Designing a nanobody against a Mycoplasma thioredoxin family protein

The target was a Mycoplasma thioredoxin family protein, possibly a single domain of it: MKITPWEDALKLITNKENTNVTFFVIFTRHQDWNCMVMSEEYKIVRKHFQNEKSVQFLHVDIDESKLLTEINSPFRVLQVPTFLIIFNNKVKRSGSGYYPREIMIDFIEENLD

The starting binder was a nanobody of 119 residues: QVKLQESGGGLVQPGGSLRLSCASSVPILSFNGVGWYRQAPGKQRELVAGILRSGNTEYADSVKGRFTISRDDAKNTVFLQMNSLTTEDTAVYYCNALKGTFFSSILYWGQGTQVTVSS

Modelled complex:
Amino acid sequence: MKITPWEDALKLITNKENTNVTFFVIFTRHQDWNCMVMSEEYKIVRKHFQNEKSVQFLHVDIDESKLLTEINSPFRVLQVPTFLIIFNNKVKRSGSGYYPREIMIDFIEENLD
Amino acid sequence: QVKLQESGGGLVQPGGSLRLSCASSVPILSFNGVGWYRQAPGKQRELVAGILRSGNTEYADSVKGRFTISRDDAKNTVFLQMNSLTTEDTAVYYCNALKGTFFSSILYWGQGTQVTVSS
Repeated sequence: MKITPWEDALKLITNKENTNVTFFVIFTRHQDWNCMVMSEEYKIVRKHFQNEKSVQFLHVDIDESKLLTEINSPFRVLQVPTFLIIFNNKVKRSGSGYYPREIMIDFIEENLD
Repeated sequence: QVKLQESGGGLVQPGGSLRLSCASSVPILSFNGVGWYRQAPGKQRELVAGILRSGNTEYADSVKGRFTISRDDAKNTVFLQMNSLTTEDTAVYYCNALKGTFFSSILYWGQGTQVTVSS
């Protein structure tokens, strides 16, 4: 999954043409053990939705995007790994630390109706 | 009870090699990942290498090309082969295992094994 700068990810999330898109956004740090373990769960979630055009996956590196050093983060991502599920420019679900794939899949699916 | 036991540390000259072992009282594949951390005096504990249940590996930039993590599932053991050692590799090395559960995770730590690189 390609790392996207937060500024670019935010442009996609707030784009008016994407109002029916559910964004699954993960925030990670390089060489972080918990992020490494969670990367396996995230990959499976992404594969589960690979043919679902109404779901898009974004990967943000918090150090490259300077998010933990910036007080003005609109979604207040304070630790990694963190996922956000965003629909219509609003956070519908979020979680930090370890989350099993089944739970994250359920969270995404509840926004596809 | 889960127990992790490190072995293989010791004194070695610069340029030398050591092989660390982490023996687990439970199958290695019961964890989501097993890894090695190290802590030098006065420094924070840092990740050195990890091997995930899938077999995928990751390394700290400072050890890439010199260290290799591997596992023997039949022996419930994870290894860290350390080559081309320098004095900057001197630290206590800890085995760590992560087991994910719903809405949580459990970290298991070994007691550590000292590695000293000195001429």

The target site comprised helical residues Trp33, Asn34, Met36, Val37, Ser39, Glu40 and Ile103, strand residue Ser96, and loop residues His30, Gln31 and Gly97 through Pro100. Numbering runs sequentially along each chain, without an antibody scheme, and CDR1 to CDR3 are the nanobody's binding loops. All structures and binding effects here were predicted by computer, not measured at the bench.

Each candidate was made from the template, the best design so far, and compared with it. The first template was the starting nanobody, which had no reliably modelled position on the target.

The first candidate combined Leu98→Trp and Gly100→Met in CDR3, where no contacts could yet be assigned. Computed binding went down. The placement remained uncertain, so nothing showed which enlarged side chain was responsible, and both swaps were dropped.

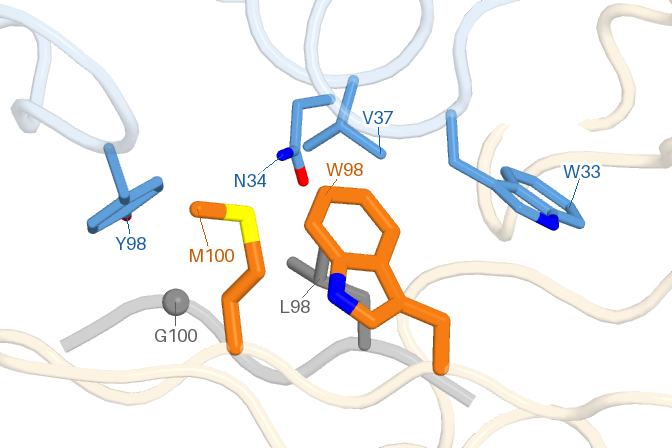
Leu98→Trp and Gly100→Met near target Trp33, Asn34, Val37 and Tyr98, with old side chains in gray, new ones in orange and target residues in blue. The close-ups each come from a single predicted structure, whose polar contacts are dashed; the text follows the consensus of the predictions, so the two can differ.

Leu98→Phe put an aromatic ring in place of the same unplaced leucine, this time alone. Predicted affinity was essentially unchanged. No convincing docking emerged, and the template kept leucine.

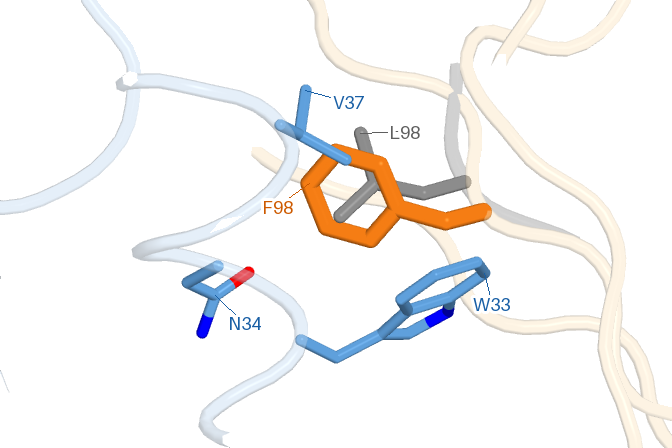
Leu98→Phe with target Trp33, Asn34 and Val37.

Next, Glu58→Arg reversed a charge in CDR2 while Gly100→Pro stiffened CDR3. Neither original residue had a known partner. Predicted affinity fell. With the complex still ill defined, the effects of charge and stiffness could not be separated, and the pair was set aside.

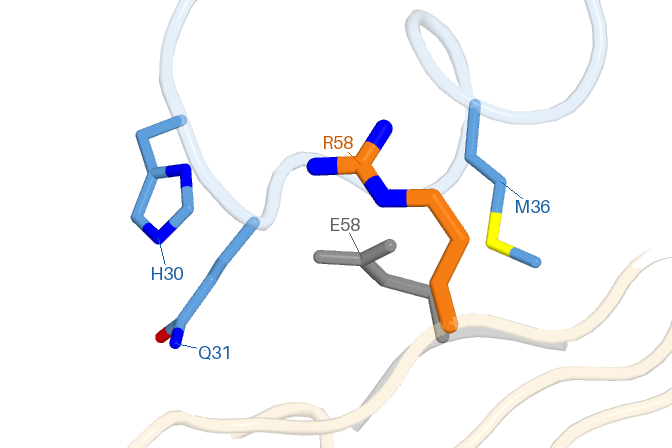
Glu58→Arg with target His30, Gln31 and Met36.

Tyr59→Phe removed a hydroxyl from a CDR2 residue whose contacts were likewise unknown. Computed binding stayed about level. The nanobody still lacked a dependable position, so this said little about the hydroxyl, and tyrosine remained.

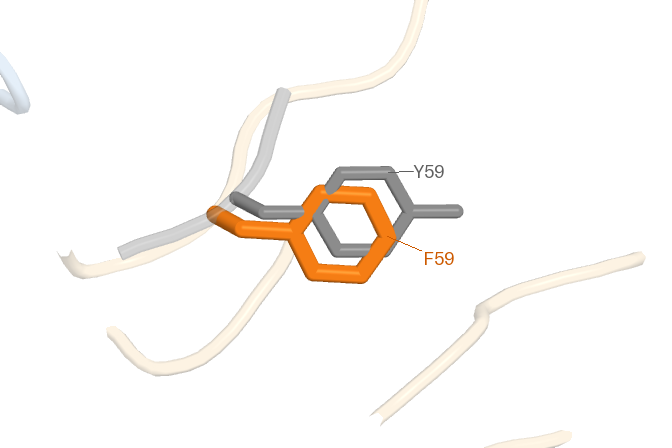
Tyr59→Phe, with no target residue near enough to be drawn.

Phe103→Gly stripped a large side chain, also without assignable contacts, from CDR3. Computed binding went up, and this candidate became the template. The nanobody now adopted a credible position, with Gly103 making a backbone-to-backbone hydrogen bond to target Tyr98. Such a bond needs the two main chains close together, and glycine's small size and flexibility probably eased that approach.

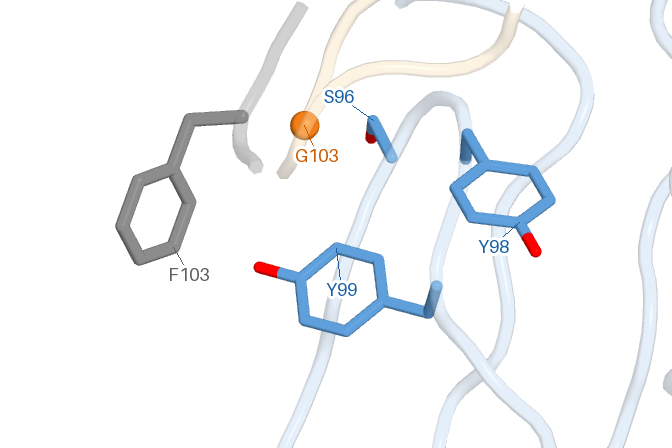
Phe103→Gly with target Ser96, Tyr98 and Tyr99, the old binder superimposed on the new pose.

In CDR1, Asn32→Ser was paired with Gly33→Ala. Asn32 had rested against target Val37, while Gly33 only grazed target Trp33. Predicted affinity fell, and neither swap was kept. The model could no longer place the nanobody with confidence. Serine may have been too short to reach the valine, or alanine's methyl may have crowded the tryptophan.

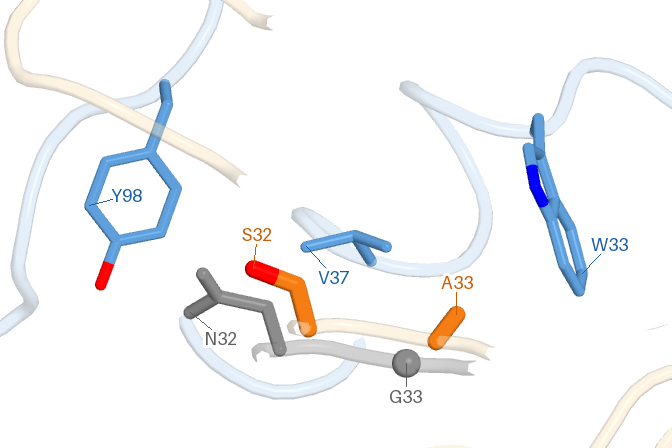
Asn32→Ser and Gly33→Ala with target Trp33, Val37 and Tyr98.

Gly103→Pro altered the residue whose backbone bonded to target Tyr98. Computed binding went down sharply, and glycine stayed. The defined binding position was lost. Proline has no amide hydrogen to donate and its ring restricts the main chain, either of which could have prevented the backbone pairing.

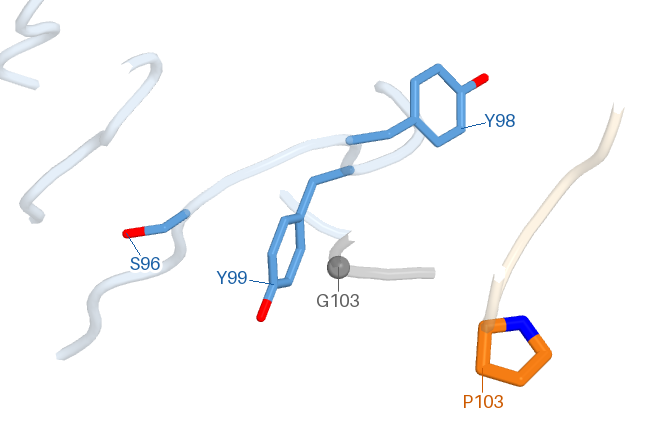
Gly103→Pro with target Ser96, Tyr98 and Tyr99, the variant superimposed on the earlier design's pose.

Another candidate joined Leu52→Ile in CDR2 with Gly103→Leu. Leu52 had lain against target Trp33, Val37 and Glu40, and Gly103 supplied the bond to target Tyr98. Predicted affinity fell steeply, leaving the template as it was. No trustworthy complex was found. Bulk at 103 was a plausible cause, given the result with phenylalanine, but isoleucine's branching near the backbone could also have spoiled the fit at 52.

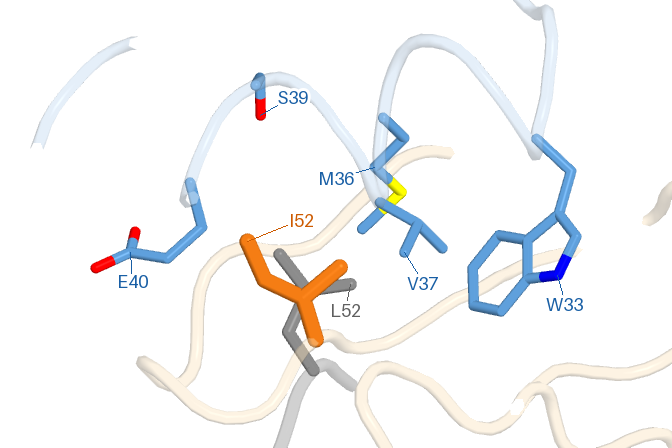
Leu52→Ile with target Trp33, Met36, Val37, Ser39 and Glu40.

Leu52→Phe revisited that contact with the target helix, together with Tyr59→Leu at a residue that just brushed target Gln31. Computed binding hardly moved. Phe52 kept leucine's partners and added target Met36, while Leu59 made no lasting contact. The helix surface apparently had room for a ring, but the pair offered no net benefit and was not carried forward.

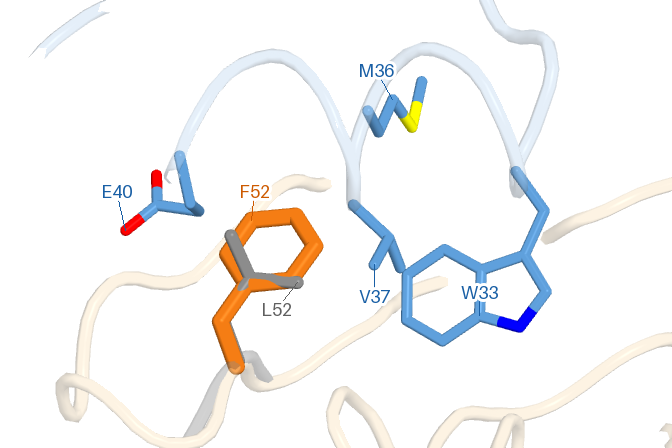
Leu52→Phe with target Trp33, Met36, Val37 and Glu40.

Ile51→Tyr and Ser54→His brought two rings into CDR2. Ile51 had made only slight contact with target Trp33, and Ser54 had hydrogen-bonded to target Glu40. Computed binding went down, and the docking became uncertain. Histidine may have fitted poorly where a small hydroxyl met the carboxylate, or tyrosine may have distorted the loop. Both were discarded.

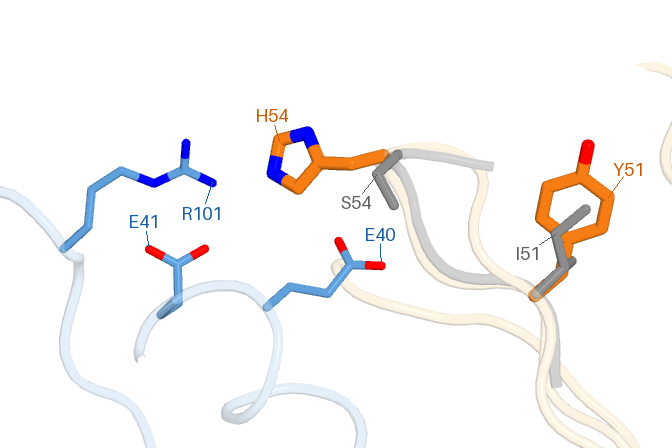
Ser54→His and Ile51→Tyr with target Glu40, Glu41 and Arg101.

Val34→Pro changed a CDR1 residue that lightly touched target Trp33. Predicted affinity fell, so valine was retained. The variant had no reliable placement. So faint a contact hardly explained this, and proline more likely disturbed the nanobody's own backbone where the loop joins a strand.

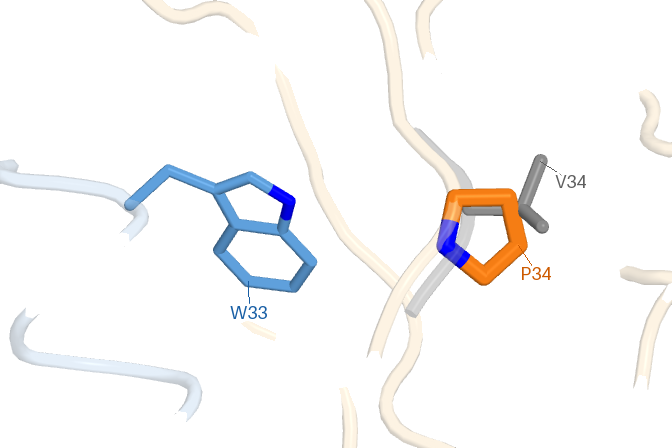
Val34→Pro with target Trp33.

Asn56→Arg replaced a CDR2 residue that hydrogen-bonded to target Glu40. Predicted affinity held roughly steady, and the template kept asparagine. Arg56 formed a salt bridge with Glu40 and a hydrogen bond to target Ser39. These may only have compensated for losing asparagine's bond and immobilizing a long, well-hydrated side chain.

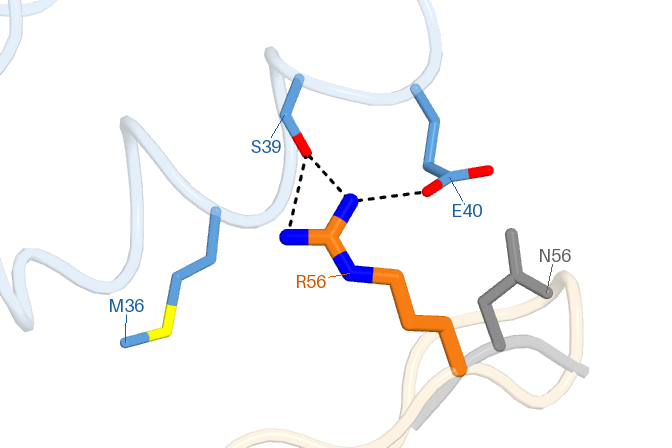
Asn56→Arg with target Met36, Ser39 and Glu40.

Glu58→Arg was then tried with Phe102→Leu in CDR3. Glu58 had leaned on target Met36, and Phe102 had covered target Tyr99, Pro100 and Ile103. Predicted affinity rose substantially, and both swaps entered the template. Arg58 still lay against Met36, but also hydrogen-bonded to target Ser39 and formed a salt bridge with target Glu40, despite the like charge of target Lys43 nearby. Leu102 kept the contacts with Tyr99 and Ile103 and gave up Pro100. Elsewhere, binder Asp61 gained a hydrogen bond to target Gln31.

Exchanging a negative charge for a positive one beside Glu40 made chemical sense, and leucine may have fitted its hydrophobic patch more easily. Neither swap was tested alone, however, so the credit belonged to the pair. Arg58's earlier appearance, alongside Pro100 and while binder Phe103 was still present, could not settle the matter.

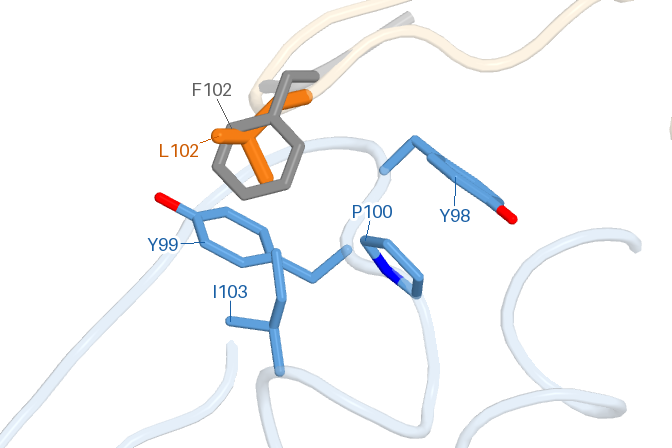
Phe102→Leu with target Tyr98, Tyr99, Pro100 and Ile103.

Gly33→Ser in CDR1 and Gly50→Ala in CDR2 added small side chains at positions that each skimmed target Trp33. Computed binding went down by a wide margin, and both glycines stayed. The nanobody lost its settled position. The glycines probably left space for the tryptophan ring, though neither was shown individually to be necessary.

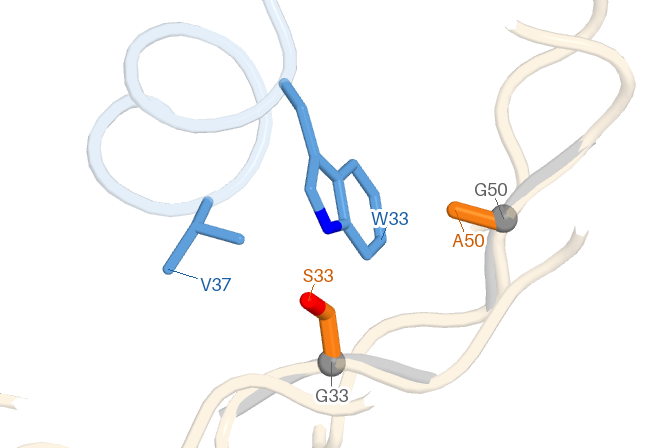
Gly33→Ser and Gly50→Ala with target Trp33 and Val37, the variant superimposed on the earlier design's pose.

Gly35→Ile changed a CDR1 glycine that was also in marginal contact with target Trp33. Computed binding went down, and the swap was rejected. Ile35 did press against the tryptophan, but the binder's framework residues Tyr37 and Leu47 no longer did, and Arg58 lost its bond to target Ser39. Isoleucine seemed to prop the ring out of its seat, costing more than the new contact supplied.

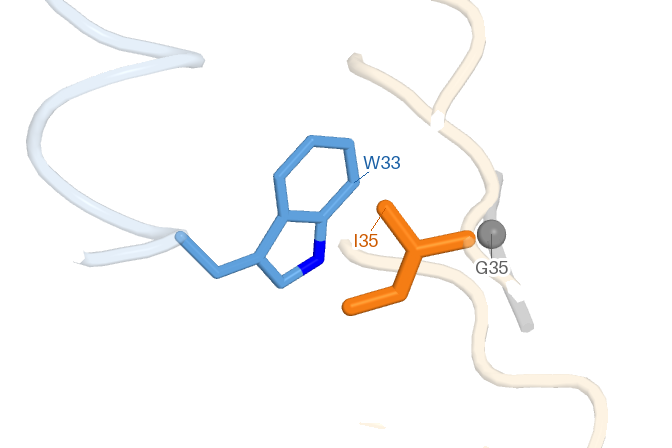
Gly35→Ile with target Trp33.

Gly103→Arg placed a long, charged side chain at the backbone link to target Tyr98. Predicted affinity fell, so Gly103 remained. The link survived, and arginine both packed against and hydrogen-bonded to target Tyr99, but binder Asp61 lost its bond to target Gln31. Accommodating a side chain here may have strained the loop or tilted the nanobody, consistent with glycine outperforming the other residues tried.

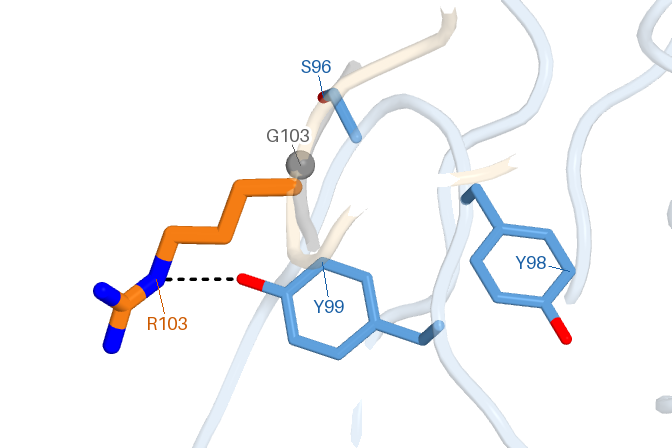
Gly103→Arg with target Ser96, Tyr98 and Tyr99.

Gly100→Ile added a branched side chain where CDR3 had scarcely touched target Tyr98. Predicted affinity fell heavily, and the candidate was discarded. Ile100 packed against target Tyr98 and Pro100, but the whole nanobody shifted. Binder Asn32, Tyr37 and Leu47 lost their packing against target Val37, Trp33 and Met36, respectively, and binder Arg53 came near the similarly charged target Arg101. New contacts, from Asn32 to target Glu41 and Arg58 to target Gln31, evidently did not compensate. The original arrangement probably needed glycine's compactness or flexibility, which methionine and proline had also lacked.

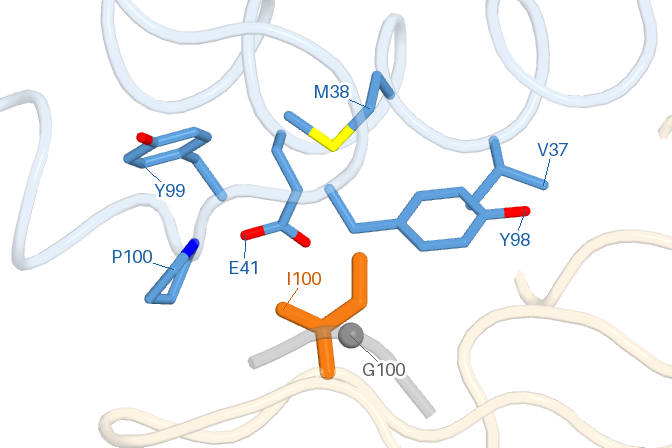
Gly100→Ile with target Val37, Glu41, Tyr98 and Pro100, the old binder superimposed on the new pose.

Thr57→Pro changed a CDR2 residue with no persistent target contact. Computed binding went up, making this the new template. Proline made no steady contact either, although a backbone hydrogen bond replaced the earlier bond between binder Asp61 and target Gln31. The contacts did not clearly explain the gain. Proline may have steadied the segment between Asn56 and Arg58, both of which reached target Glu40.

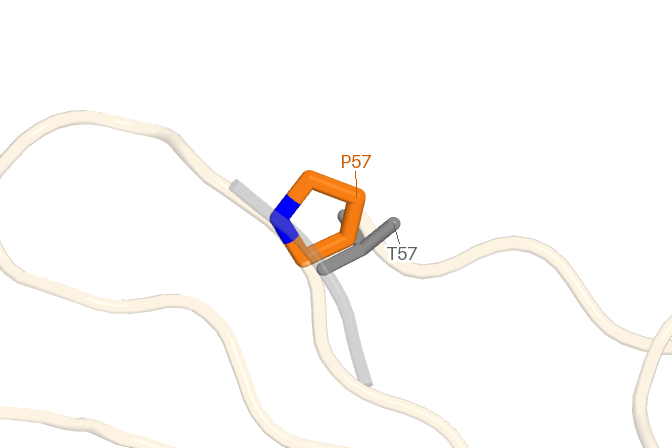
Thr57→Pro, with no target residue near enough to be drawn.

Ser54→Arg replaced the serine that hydrogen-bonded to target Glu40. Computed binding went down markedly, and serine was kept. Arginine ended up near the positive target Arg101 instead of pairing with the glutamate. Binder Asn56 also lost its bond to Glu40, Arg58 its packing on target Met36, and Asp61 its bond to target His30. Bulk and charge repulsion probably dislodged the loop, and a need for a small residue would fit the histidine candidate too.

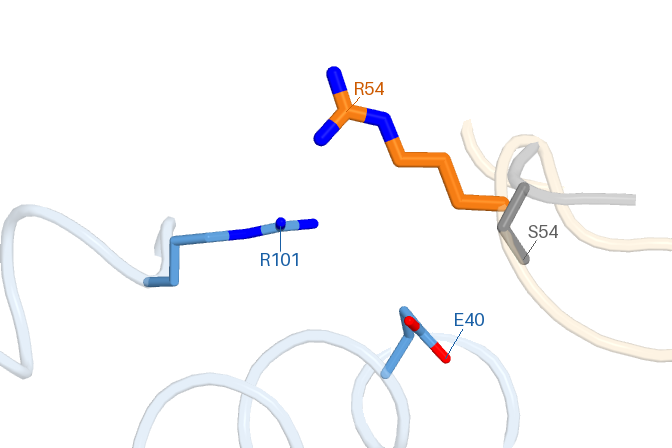
Ser54→Arg with target Glu40 and Arg101.

The best design overall carried Thr57→Pro, Glu58→Arg, Phe102→Leu and Phe103→Gly. Its predicted affinity was far above that of the starting nanobody, although its interface was modelled with only moderate confidence.

Its sequence was: QVKLQESGGGLVQPGGSLRLSCASSVPILSFNGVGWYRQAPGKQRELVAGILRSGNPRYADSVKGRFTISRDDAKNTVFLQMNSLTTEDTAVYYCNALKGTLGSSILYWGQGTQVTVSS

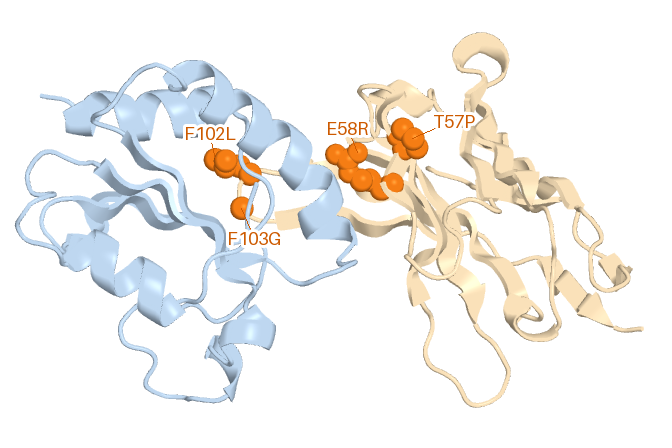
The final complex, with the target in pale blue, the binder in pale orange and the side chains that differ from the start as orange spheres.

On this target, the predictions favored a roomy, largely hydrophobic cradle for Trp33. Binder Tyr37, Leu47, Leu52 and Leu98 surrounded the ring and Asn96 hydrogen-bonded to it, while glycines at 33, 35 and 50 appeared to leave it space. The leucines also covered target Asn34, Met36 and Val37, and phenylalanine at 52 or 98 brought no evident gain.

At target Glu40, the models favored polar partners of suitable reach: a small hydroxyl at binder 54, asparagine or arginine at 56, and arginine at 58, which also reached target Ser39 and was adopted together with Leu102. Proline at 57 helped, apparently indirectly. Further hydrogen bonds joined binder Asp61 to target His30 and Gln31, and binder Ser105 to target Asn34, though neither binder residue was varied.

At the target's Tyr98 loop, the predictions favored a close approach, with binder Gly103 pairing backbone to backbone, Gly100 staying compact, Asn32 bonding to Tyr98, and hydrophobic Leu102 resting on target Tyr99 and Ile103. They argued against filling the glycine positions, putting proline at binder 34 or 103, and bringing positive charge near target Arg101. An added contact was of little predicted value when it displaced those already holding the nanobody in position.